Client: The target is an archaeal 2'-deoxynucleoside 5'-phosphate N-hydrolase 1, possibly one domain of it: MNRTRRVFFSCSMRGGYSRVKQAELRKIPDMIEELDLELLSRHQTQANFAERESRLTNQQIHDRDYRWLEEADLVIAEITNPSLGVGAEIADAIHLKLPVLAVYKREYEDQISAYIRGKPGVVSRAYSDHGELKERIREFIQQEKPADSKVKSGLASLQFLY

The starting design is an 83-residue minibinder: MKLTYEELKQLIIDRAAEAAALKAAGEATEETTPTSIFFKLMDRAHDFARETGNDREGQELRETLIAQFAKKFGPKFVRMAYH

Structure prediction before any mutation:
């Protein structure tokens, strides 16, 4: 029996003009845990997140988050809000051979980074509400079974998911 | 009831001061920490822009929010706004 899979959840807590409100983003960690997954980056939803982050240097933040990527079995990224940090985390995840699901609000599809959506190894899925989002995640984790190698043929898996 | 741009700007200033006072007094709850108030006001600026169609004023409110919280809690508090 495989151990519980560990997820790095990447989303913009900041950035330019927000497309998805913080109140909506804060619900996604609970959704991930409801799907029987362990969330490595739970800190983003803490009531004192900014206070805790303000005590850290940039390097400490990077090293912590990169260590979480190294420990992860898969990555889920919400990419509707533009973010350099989310983009960098996706690129690092692909370099580390992690399965990556990138989700975005359907109403913003024409404004979502082509570079991210076109990146080999990234599964991109639109959603309109949190029910659909949960189904996108469920489909992804079922197709990225626990025994799969991080370097297993990701394009074949992506074609199956489409 | 919808607030005008100037009313929401003043609300942001007032809530930043309130967040600082509650933190200093040790009286913040999970709903009134500087983080929680900051994100609620960020969402409020988002709603203003969507309701009025005025993206420029919405962005100005966001910049006011960031400046107020940087003043009250330091530049590293608002660093998360630039992720």
């Amino acid at each position: 029996m495989n151990r519980t899979r560990r997820v790095f959840f990447s989303c913009s807590m900041r950035g330019g003009y927000s497309r998805v409100k913080q109140a909506e983003l804060r619900k996604i960690p609970d959704m991930i845990e409801e799907l029987d997954l362990e969330l490595l980056s739970r800190h983003q939803t803490q009531a004192n997140f900014a206070e805790r982050e303000s005590r850290l240097t940039n390097q400490q933040i990077h090293d912590r988050d990169y260590r979480w990527l190294e420990e992860a079995d898969l990555v889920i990224a919400e990419i509707t809000n533009p973010s350099l940090g989310v983009g960098a985390e996706i690129a690092d995840a692909i370099h580390l051979k992690l399965p990556v699901l990138a989700v975005y609000k359907r109403e913003y599809e024409d404004q979502i980074s082509a570079y991210i959506r076109g990146k080999p190894g990234v599964v991109s899925r639109a959603y309109s509400d949190h029910g659909e989002l949960k189904e996108r995640i469920r489909e992804f984790i079922q197709q990225e079974k626990p025994a799969d190698s991080k370097v297993k043929s990701g394009l074949a898996s992506l074609q199956f998911l489409y | 009831m919808k607030l005008t741009y100037e009313e929401l700007k003043q609300l942001i200033i007032d809530r930043a001061a309130e967040a600082a006072a509650l933190k200093a007094a040790g009286e913040a709850t999970e709903e009134t920490t500087p983080t929680s108030i900051f994100f609620k006001l960020m969402d409020r600026a988002h709603d203003f822009a969507r309701e009025t169609g005025n993206d420029r004023e919405g962005q100005e409110l966001r910049e006011t929010l960031i400046a107020q919280f940087a003043k009250k809690f330091g530049p590293k508090f608002v660093r998360m706004a630039y992720h």

Where do they meet?

Consultant: Mainly along the target's M13–A23 and A47–N58 stretches, which face binder helices 2 to 4. All structures and binding outcomes here are computed, not measured. Each trial mutates the best binder so far, the incumbent.

Client: How do D43E, K76M and F77L together change affinity?

Consultant: They probably lower it sharply. In helix 2, D43 hydrogen-bonds to the backbone of target Q22 and A23. In helix 4, K76 rests against target S54, and F77 against target A50 and E51. The variant has no reliable placement, and no single mutation can be blamed.

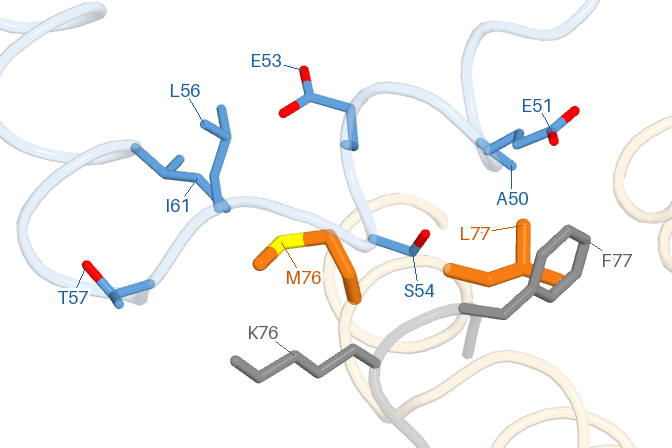
K76M and F77L near target A50, E51 and S54, with old side chains gray, new ones orange and target residues blue. Dashes in these pictures mark polar contacts in a single prediction; the text follows the consensus of the predictions, so the two can differ.

Client: What does D47Y do to the strength of the complex?

Consultant: It greatly weakens it, in the prediction. D47, in helix 2, forms a salt bridge with target K21, and the variant finds no convincing position. Neutral, bulky tyrosine cannot supply that charge pairing, a likely cause.

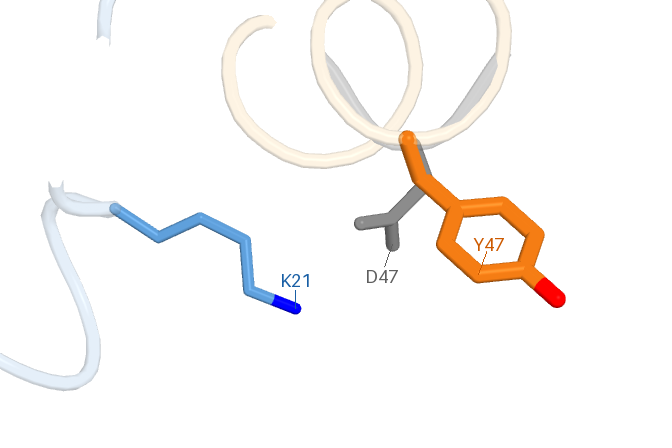
D47Y, overlaid on the earlier design's pose, beside target K21.

Client: True or false: R62Y strengthens binding.

Consultant: True, predicted binding improves. In helix 3, arginine hydrogen-bonds to target G15's backbone and touches G16; tyrosine lies against both. Glycines leave their backbone exposed, which plausibly suits a flat ring. Binder M42 also gains contact with target Q22, and binder H83 a hydrogen bond to target E89. This becomes the incumbent.

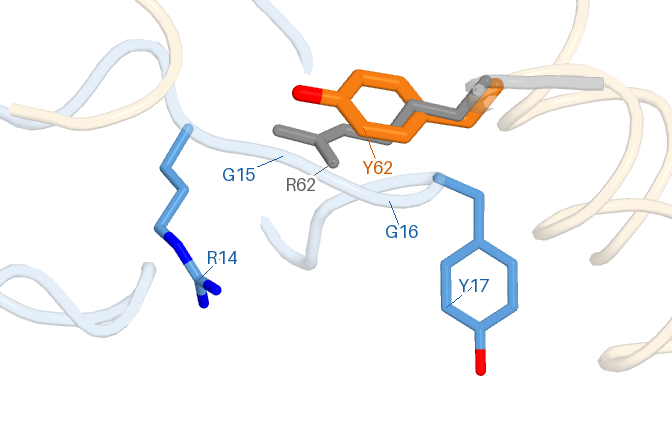
R62Y beside target G15 and G16.

Client: K76R, M80F and A81V: good idea or bad idea?

Consultant: Good idea, as modelled affinity rises. All lie in helix 4. R76 still meets target S54, F80 adds target M13 to methionine's contacts with F49 and A50, and V81 settles against target R14, which alanine only grazes. Fuller hydrophobic packing may help, though the credit cannot be divided. All three carry forward.

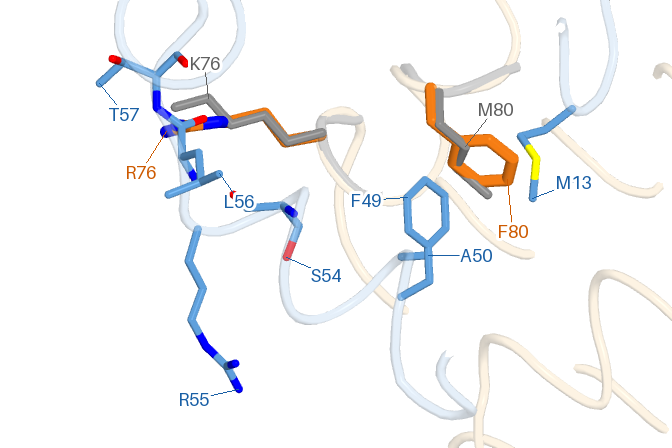
M80F and K76R near target M13, F49, A50 and S54.

Client: How does R50K change affinity?

Consultant: It probably leaves it about unchanged. Helix 2 trades arginine's salt bridge with target E107 for lysine's hydrogen bond to target Y108, suggesting that the bridge is dispensable. The incumbent keeps R50.

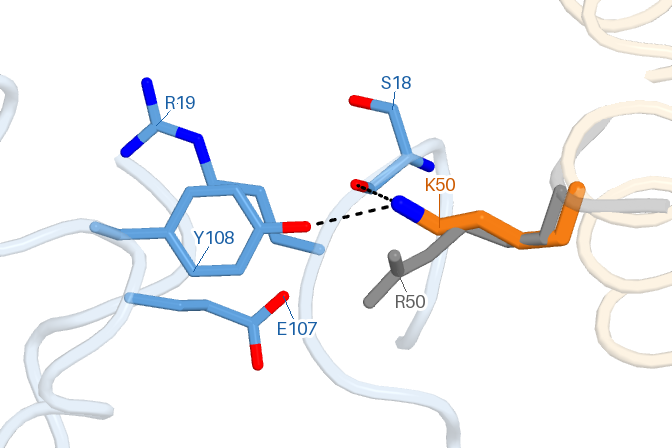
R50K near target E107 and Y108.

Client: What do H46W, Q59N and F77Y do to the complex?

Consultant: They are predicted to weaken it greatly. In helix 2, H46 touches target S18 and K21, whereas tryptophan shifts to G16, Y17 and S18. Position 59 still only brushes target Y17, and Y77 keeps phenylalanine's partners. Binder P34 and T35 lose their contacts with target E51. The larger rings may unseat the binder, but neither is tested alone.

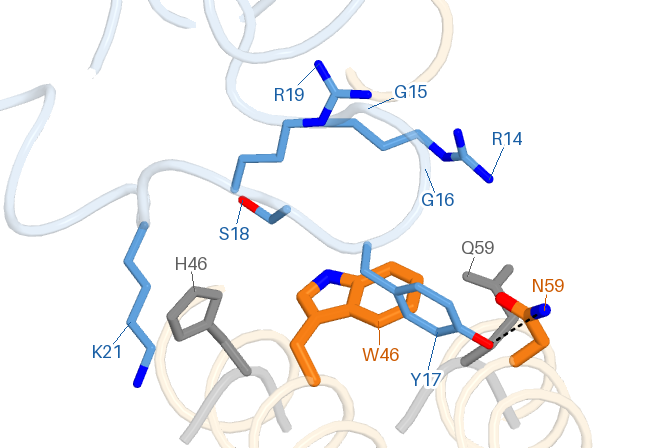
H46W and Q59N along target G16, Y17, S18 and K21.

Client: True or false: T35Y strengthens binding.

Consultant: False; computed binding gets much weaker. Early in helix 2, T35 hydrogen-bonds to target E51 and the backbone of target F49 and A50. Tyrosine packs nearby without those bonds, and binder E30 and T33 let go of target A47. The spot seems to need a small polar side chain.

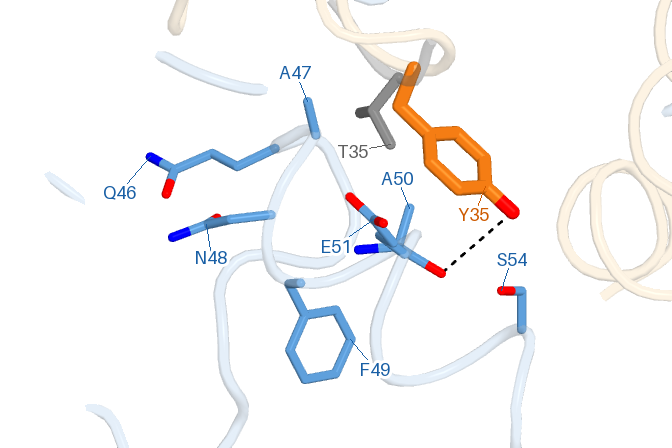
T35Y among target A47, F49, A50 and E51.

Client: R50G: good idea or bad idea?

Consultant: Neither, really; predicted binding holds steady. Glycine gives up the salt bridge to target E107 and makes no lasting contact. Together with the lysine result, that suggests this side chain contributes little. The incumbent stays.

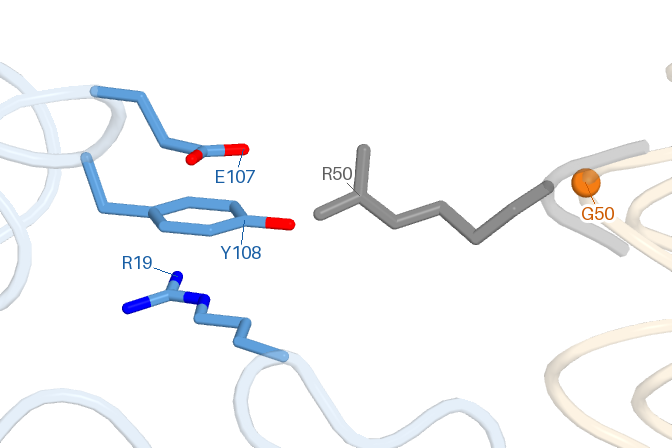
R50G near target E107 and Y108.

Client: How does R79W change affinity?

Consultant: It probably lowers it. From helix 4, R79 hydrogen-bonds to target N58 and the backbone of target E53 and L56. Tryptophan, lacking arginine's spread of donors, only skims N58. Binder R76 picks up a bond to N58, apparently too little compensation.

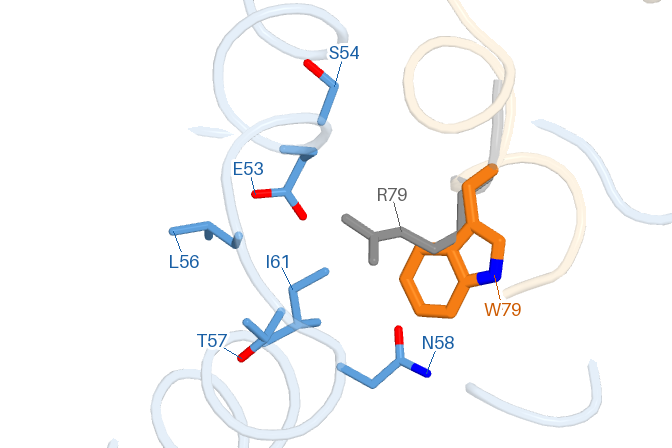
R79W near target E53, L56 and N58.

Client: What does A45Q do to the complex?

Consultant: It is expected to strengthen it. This helix 2 alanine has no steady partner, while glutamine's longer, polar side chain hydrogen-bonds to target G16's backbone. Binder H46 and Q59 gain hydrogen bonds to target S18 and Y17's backbone, respectively, and binder D43 touches target A23, although V81 leaves target R14. A firmer hold on this loop likely explains the gain. Q45 joins the incumbent.

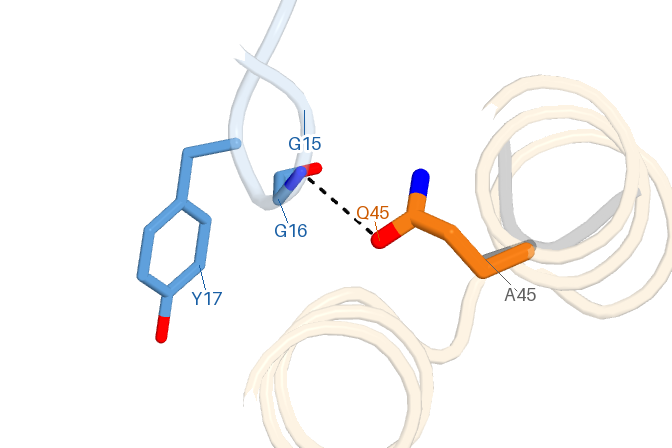
A45Q beside target G15, G16 and Y17.

Client: True or false: P34A strengthens binding.

Consultant: False; modelled binding gets weaker. At the start of helix 2, proline packs against target E51, while alanine makes a backbone hydrogen bond to it. The D43, H46 and Q59 contacts that arrived with Q45 disappear. Proline's rigidity may help position the helix.

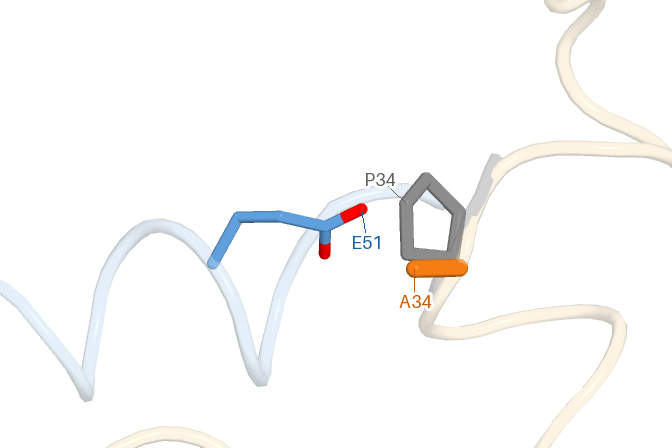
P34A beside target E51.

Client: K23F, E30K and R76A: good idea or bad idea?

Consultant: Bad idea, since predicted binding drops. Position 23, in helix 1, hardly reaches target E51 either way. The loop's E30 rests on target A47, which lysine only grazes, and A76 still meets target S54. The same D43, H46 and Q59 contacts vanish, but nothing singles out a cause.

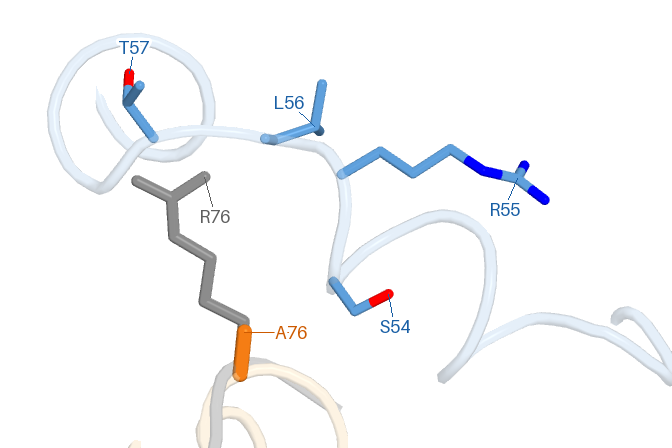
R76A near target S54.

Client: How do H46F, D55I and F77L change affinity?

Consultant: They probably lower it steeply. Phenylalanine cannot make H46's hydrogen bond to target S18, isoleucine replaces helix 3's D55 against target Y17, and leucine removes the ring on target A50 and E51. No dependable pose emerges, so their separate effects are unknown.

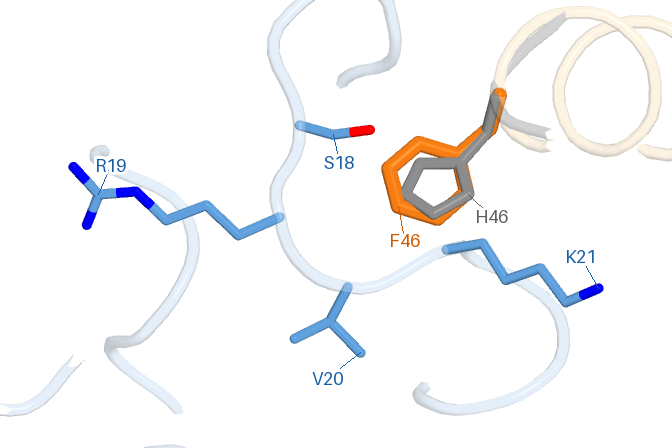
H46F, overlaid on the earlier design's pose, near target S18, V20 and K21.

Client: What does R79Y do to the complex?

Consultant: It weakens it, by prediction. Like tryptophan, tyrosine loses arginine's bonds to target E53, L56 and N58, even as binder R76 bonds to N58. Both results suggest that this site prefers a long, multiple hydrogen-bond donor to a ring.

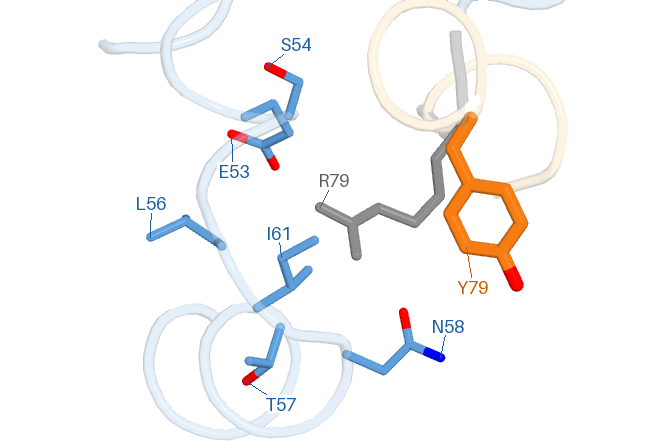
R79Y near target E53, L56 and N58.

Client: True or false: V81F strengthens binding.

Consultant: False; expected binding is far weaker. Valine only brushes target M13 and R14. Phenylalanine presses onto target M13 and A50, while neighbouring binder F80 loses both and shifts to target E53 and I61. The two rings seem to compete for one space.

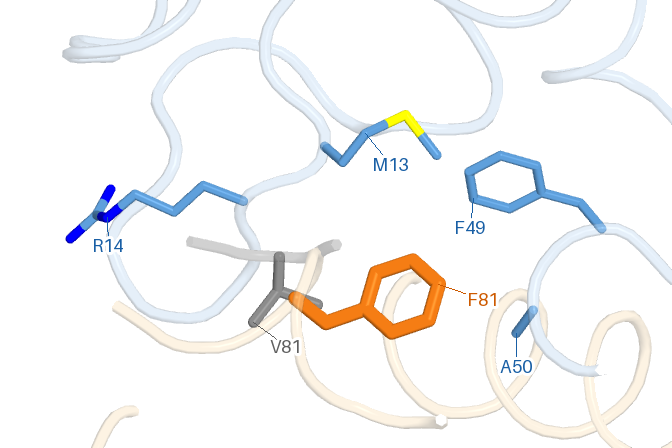
V81F near target M13, R14, F49 and A50.

Client: Which design comes out best?

Consultant: The one carrying A45Q, R62Y, K76R, M80F and A81V. It is predicted to bind far better than the start, with a confidently modelled interface: MKLTYEELKQLIIDRAAEAAALKAAGEATEETTPTSIFFKLMDRQHDFARETGNDREGQELYETLIAQFAKKFGPRFVRFVYH

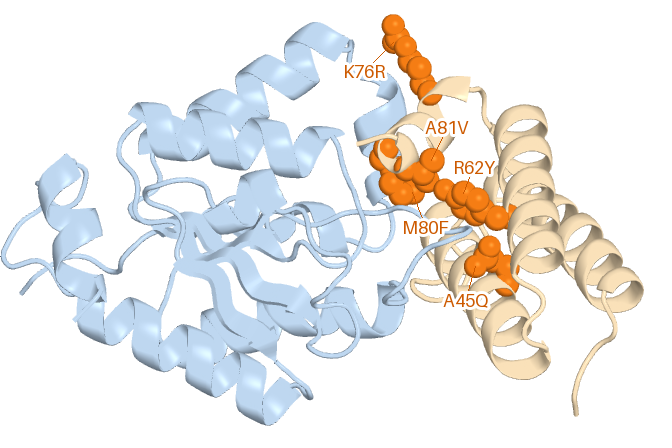
The final complex, with the target pale blue, the binder pale orange and side chains that differ from the start as orange spheres.

Client: So what does this target want from a binder?

Consultant: The predictions favor polar side chains that reach its exposed backbone: small T35 at target F49 and A50, Q45 at target G16, and R79 at target E53 and L56. They also favor acidic D47 opposite target K21, rigid P34 against target E51 and aromatic Y62 over the target's glycines.

Binder F80 on target M13, F49 and A50 looks useful, as does keeping D43, H46 and F77, though that evidence comes from combined mutations. Position 50 appears tolerant. Avoid large rings at binder positions 35, 47, 79 and 81, where they seem to cost polar bonds or displace existing packing.